The target is the arsenate resistance operon repressor from Bacillota.

Target sequence: MKMNTIEIYDSKLTDVRAGCGGNSEVMRIATIIKALVAEGKNIHRYGLIENPEMFTVNKIVDEALKNESALAFPITVVDGEIKRNGTYPSNLELATWLGMTQEELVVLLMKAKMSSRSFCGGDCC

Starting nanobody, numbered sequentially along the chain: QLQLVESGGGLVQAGGSMRLSCAASRNIPWYEVGWHRQAPGKQRELVAKIIVLWIDYADSVKGRFTISRDNTKNTVYLQMNSLKVEDTAVYYCAAIDIGTHDQYWGQGTQVTVSS

In silico complex, binder last:
Amino acid sequence: MKMNTIEIYDSKLTDVRAGCGGNSEVMRIATIIKALVAEGKNIHRYGLIENPEMFTVNKIVDEALKNESALAFPITVVDGEIKRNGTYPSNLELATWLGMTQEELVVLLMKAKMSSRSFCGGDCC
Amino acid sequence: QLQLVESGGGLVQAGGSMRLSCAASRNIPWYEVGWHRQAPGKQRELVAKIIVLWIDYADSVKGRFTISRDNTKNTVYLQMNSLKVEDTAVYYCAAIDIGTHDQYWGQGTQVTVSS
């Protein structure tokens, strides 16, 4: 069975405003990627600052930046083909591309939620 | 509200050099900044852009023009060397917020290259 590779190209990996009230889409994508990697899925996320070389060697990404400029970010590449740009993919899209069933996704998300100990105990709220 | 102010334009002889500056009203490290130009009777065209560390140029200016950014001065530069009469245009600075996709333009600065 062939396992697809997902690459997400971002301008940066962290949002400086991502503390307790940060960008919910950045937090969602970071959370699901962490869970998927823990399950052995082949998914990677790159930032221009953190991984600048990735943005020039990948010709499809380079062309997307030429054609759509900053509007191209974020760019999602599945097995060398752009499947989403301008917005992050949904959890269901990621699961589908990685060959997961909806039931497997639900279990994954429940595990991620149950293992999360994020509770705003003062500093962040 | 982001404001962009271009400066550095003027008259220069062909073969000469000129540097344009685009001063931003605040720090814009997470913006695409680009230089565009519009010659009389022509459509506005992209000349150069910088997205964080990624840079691209129009084919017509490659090797002659260089875009650079100084975040300590909130300024993006366009160094123009080996200028040609065909480079005569109003040059505009534009910025795009990478996150919101909001777009901002300056008023433009005239560059005139005489033969």

All structures and substitution effects described here come from computation, and none has been measured experimentally.

E32I, in CDR1 of the nanobody, is predicted to weaken binding greatly. E32 lies against target S69 and A70, hydrogen bonding to the serine and to the alanine backbone. An isoleucine side chain can make neither bond, which may be why the variant has no reliable placement on the target. The starting sequence remains the working design.

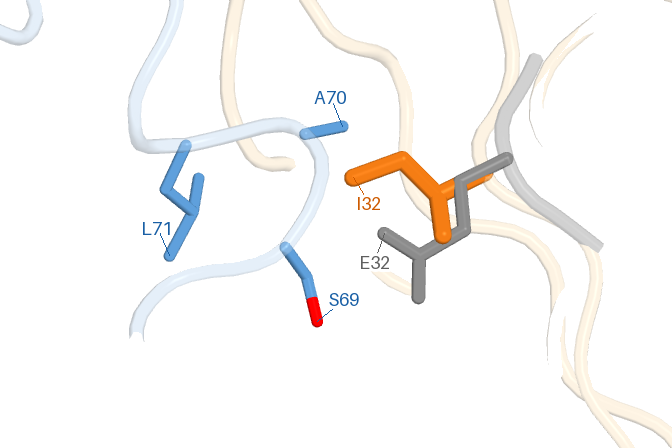
E32I overlaid on the earlier design's pose near target S69, A70 and L71, with the old side chain gray, the new one orange and target residues blue. Each close-up shows one of several predicted models, with close polar atoms joined by dashes; the discussion ignores those that don't recur across predictions.

I96F, in CDR3, is predicted to be highly deleterious and is dropped. I96 rests on target A70, whereas the phenylalanine variant has no well-defined binding mode. The rigid ring may be too large for this spot.

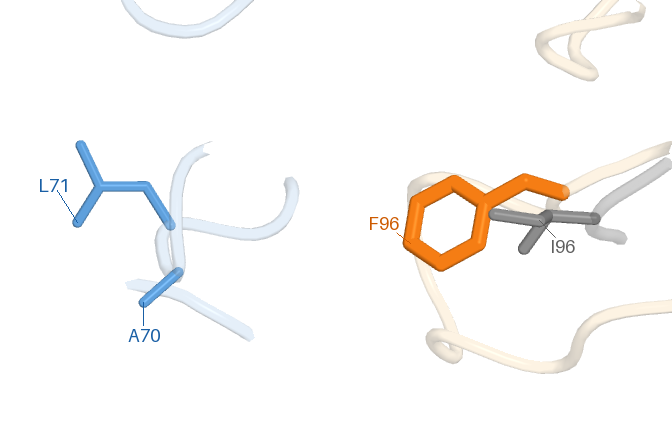
I96F beside target A70 and L71.

The CDR2 substitution V52L is predicted to be neutral. Leucine keeps valine's packing against target L48 and I49 and also reaches S11. This hydrophobic patch seems to accept either aliphatic side chain, and the working design keeps V52.

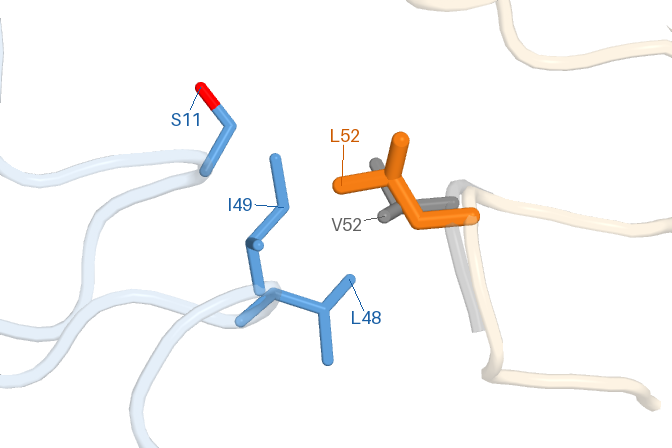
V52L with target S11, L48 and I49.

D56E, also in CDR2, is predicted to diminish binding. D56 lies against target K66, and with glutamate the complex cannot be modelled with confidence. Since the charge is unchanged, the extra length is the likely problem. D56 stays.

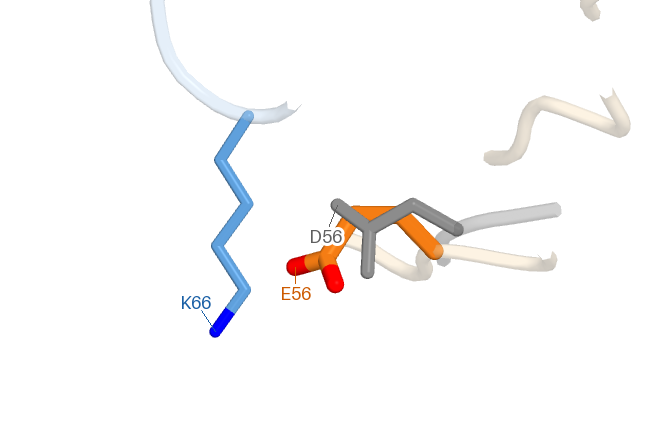
D56E next to target K66.

W54K, in CDR2, is predicted to be tolerated, with no net gain. W54 packs against target L48, L65 and K66 and hydrogen bonds to D62. Lysine keeps the L65 contact and forms a salt bridge with D62, while several contacts shift elsewhere. The charge pair may roughly repay the lost ring packing. The variant is not carried forward.

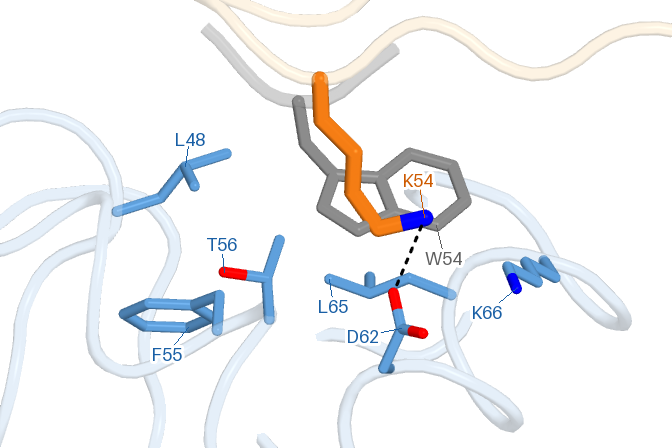
W54K among target L48, D62, L65 and K66.

Arginine at the same position, W54R, is predicted to boost binding. Like lysine, it contacts target L65 and forms a salt bridge with D62, but it also hydrogen bonds to the D62 backbone. Elsewhere, binder D97 gains a salt bridge with target R17, and binder I51 loses contact with target S69. The added polar contacts may set arginine apart from lysine, despite the nearby positive charge of target K66. W54R enters the working design.

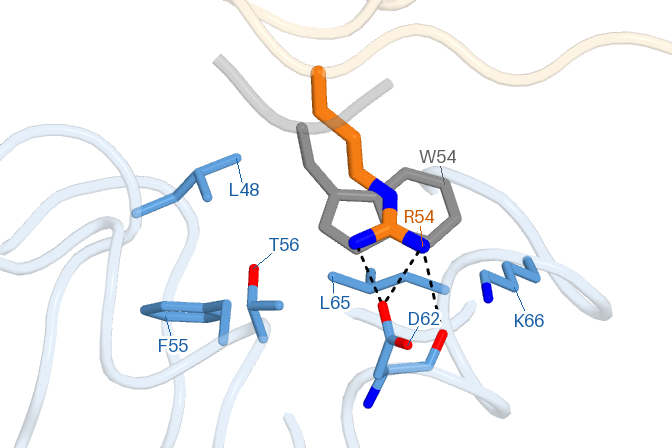
W54R among target F55, D62, L65 and K66.

G99D, in CDR3, is predicted to be beneficial. Glycine only grazes target R17, while aspartate forms a salt bridge with target K12, apparently outweighing repulsion from target D15. Binder R54 also gains a hydrogen bond to the backbone of target F55 and is no longer close to K66. The working design now carries W54R/G99D.

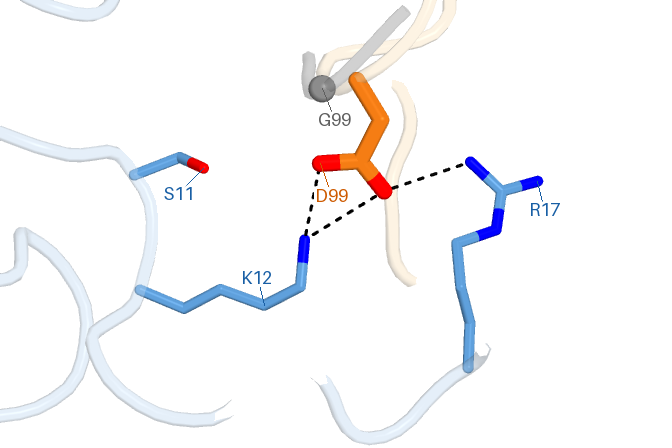
G99D with target S11, K12 and R17.

Shortening a CDR2 side chain with I51V is predicted to weaken binding. In the working design I51 contacts target L48, but valine meets S69 instead. Binder K49 loses its hydrogen bonds to the backbone of target L65 and K66, and binder E32 loses its packing against S69. New packing by binder P29, W30 and V52 does not seem to compensate, and I51 is retained.

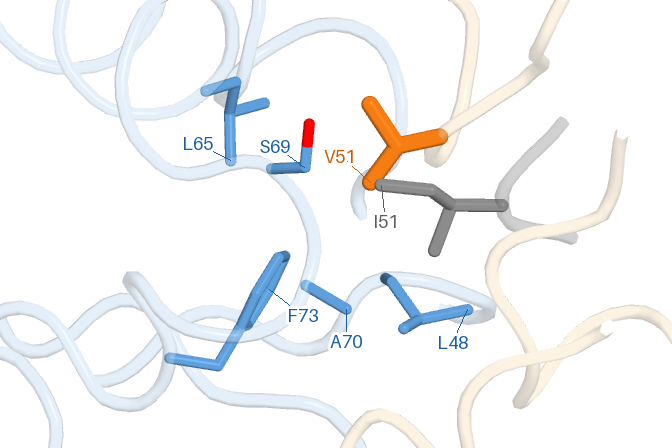
I51V with target L48, L65 and S69.

D99Y is predicted to be damaging. Tyrosine lies against target K12, D15 and R17 but gives up the salt bridge to K12. Charge pairing appears to be worth more here than broad contact, and D99 stays.

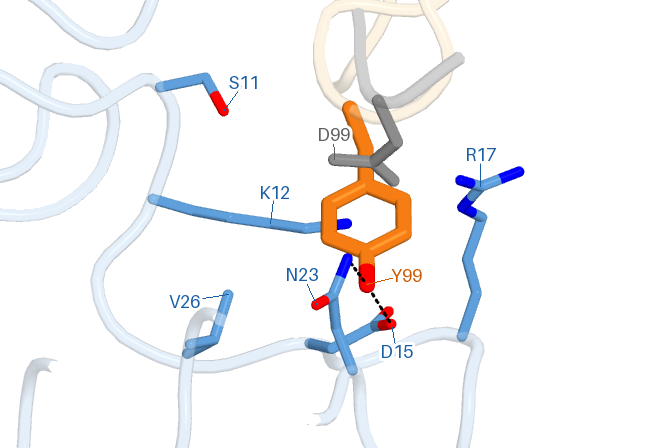
D99Y near target K12, D15 and R17.

R54M is predicted to diminish binding sharply and is set aside. Methionine could in principle pack against target L65, but it cannot replace arginine's salt bridge to D62 or its hydrogen bonds to the F55 and D62 backbone. No dependable pose emerges for this variant.

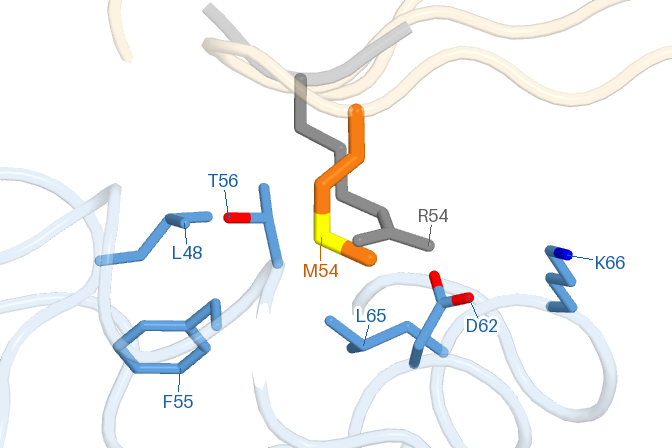
R54M with target F55, D62 and L65.

I96A is predicted to be severely damaging. In the working design I96 touches both target A70 and L71, and trimming it to a methyl group leaves the binding mode uncertain. Together with I96F, this suggests a site that needs filling but has limited room. I96 is kept.

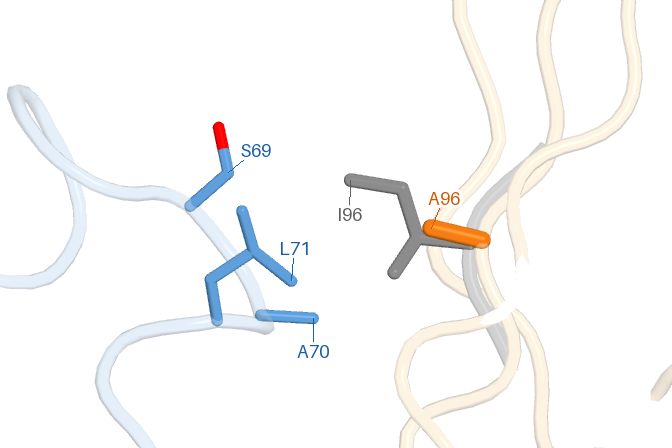
I96A overlaid on the earlier design's pose, with target S69, A70 and L71.

The I51Y variant is predicted to be deleterious and is not adopted. Tyrosine contacts target L48 just as isoleucine does, and binder I98 even gains packing against target A70 and F73. These contacts do not account for the decline.

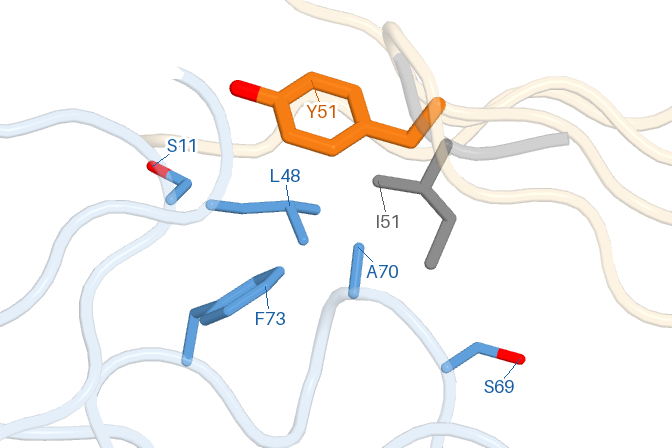
I51Y with target L48, A70 and F73.

P29Y, in CDR1, is predicted to strengthen binding. Proline has no consistent contact with the target, and tyrosine only brushes target I49, but the neighboring binder residue W30 gains packing against target R17. The benefit may therefore be indirect, perhaps because the loop settles differently without proline's backbone constraint. The working design becomes P29Y/W54R/G99D.

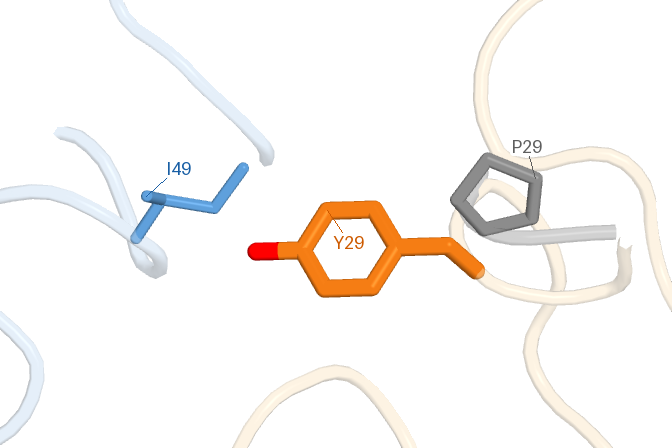
P29Y beside target I49.

E32L is predicted to be strongly deleterious. Like isoleucine, leucine lacks the oxygens that bond to target S69 and the A70 backbone, and again the nanobody cannot be placed reliably. Similar size without the polar end seems insufficient, so E32 stays.

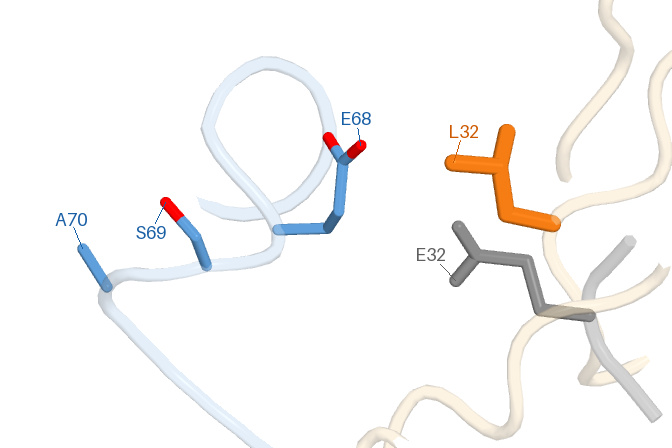
E32L near target E68, S69 and A70.

The charge reversal D99K is predicted to weaken binding substantially. In the current working design, D99 forms salt bridges with both target K12 and R17. Lysine still touches K12 but sets one positive charge against another, and binder W30 loses its packing against target V16 and R17. Repulsion plausibly adds to the cost of the lost pairing, a penalty that uncharged tyrosine avoids. D99 is retained.

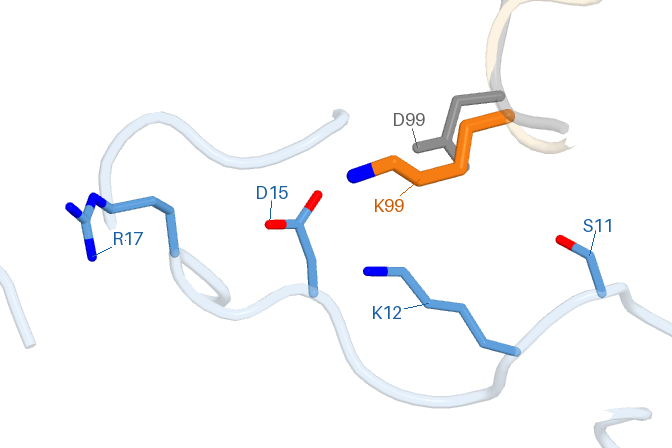
D99K with target K12, D15 and R17.

The opposite reversal in CDR2, R54E, is predicted to be very damaging and is discarded. It puts an acid where arginine pairs with target D62, and the resulting pose is uncertain. Tryptophan, lysine and arginine can all donate a side-chain hydrogen bond to D62, whereas methionine and glutamate cannot, which may explain the divide between them.

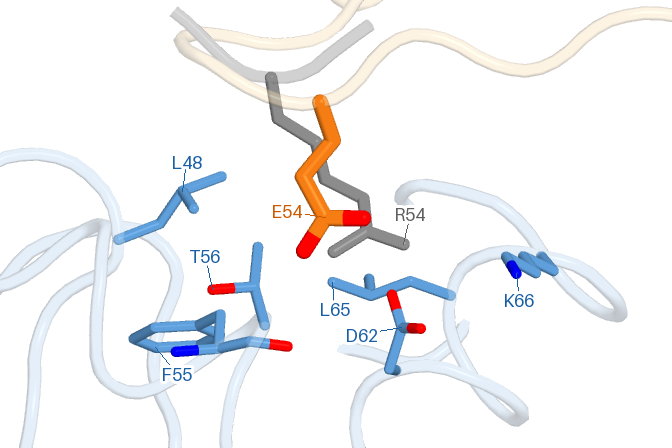
R54E with target F55, D62, L65 and K66.

E32Y is predicted to diminish binding greatly, and no trustworthy model of its complex results. Tyrosine can hydrogen bond, but its single hydroxyl on a bulky ring probably cannot reproduce glutamate's bonds to target S69 and A70. The working design is unchanged.

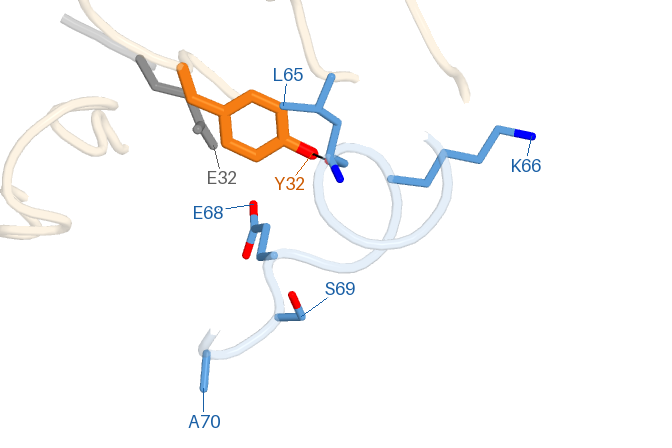
E32Y near target K66, S69 and A70.

H101G, in CDR3, is predicted to be highly deleterious. H101 hydrogen bonds to the backbone of target A70 and F73 and packs against L71 and G86. Glycine keeps only a glancing contact with L71, so the loss of both bonding and packing is the likely cause. H101 stays.

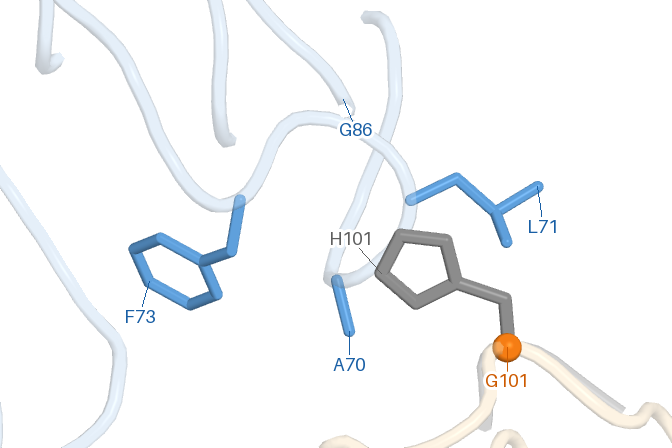
H101G with target A70, L71, F73 and G86.

I96Y is predicted to weaken binding severely and is dropped. Isoleucine's packing against target A70 and L71 gives way to an ill-defined pose. As with phenylalanine, an aromatic ring appears to fit poorly, and the added hydroxyl offers no rescue.

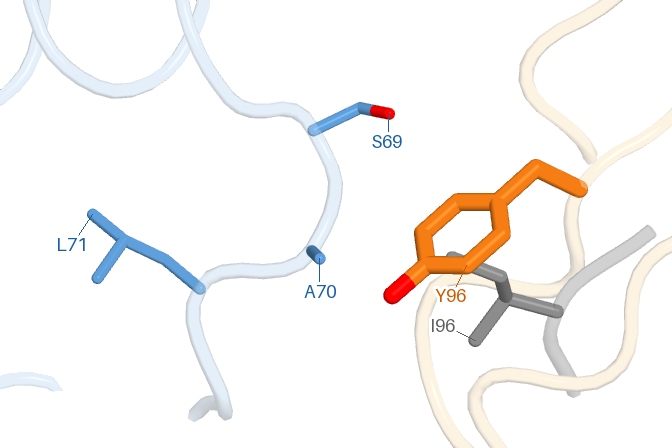
I96Y beside target S69, A70 and L71.

The best design overall is P29Y/W54R/G99D. It is predicted to bind far better than the starting nanobody, and its interface is modelled with confidence.

Final sequence: QLQLVESGGGLVQAGGSMRLSCAASRNIYWYEVGWHRQAPGKQRELVAKIIVLRIDYADSVKGRFTISRDNTKNTVYLQMNSLKVEDTAVYYCAAIDIDTHDQYWGQGTQVTVSS

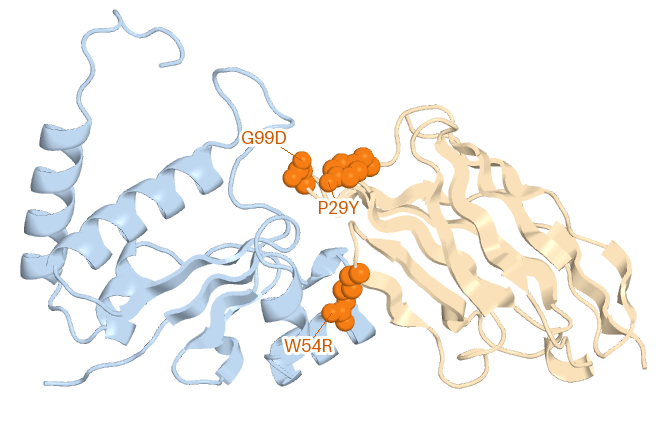
The whole final complex, with the target pale blue, the binder pale orange and the side chains changed by P29Y/W54R/G99D as orange spheres.

Against this target, the predictions favor a binder that matches two oppositely charged sites. Binder position 54 needs a hydrogen bond donor facing target D62, and arginine is the best of those tried. Position 99 does best with aspartate facing target K12 and R17, with binder D97 also pairing with R17. The target stretch from S69 to F73 is held by three binder residues that are costly to replace: glutamate at 32 for hydrogen bonds, a medium-sized aliphatic side chain, isoleucine, at 96 for packing, and histidine at 101 for both.

Around target L48 and I49, the predictions favor isoleucine at binder position 51, valine or leucine at 52, and tyrosine over proline at 29, possibly through its effect on W30. Binder W30 and K49 make broad contacts in the model, although no variant tests them directly. The changes to avoid are charge reversal at 54 or 99, methionine at 54, tyrosine at 99, aliphatic or aromatic residues at 32, smaller or aromatic residues at 51 and 96, removal of the side chain at 101, and lengthening D56 to glutamate.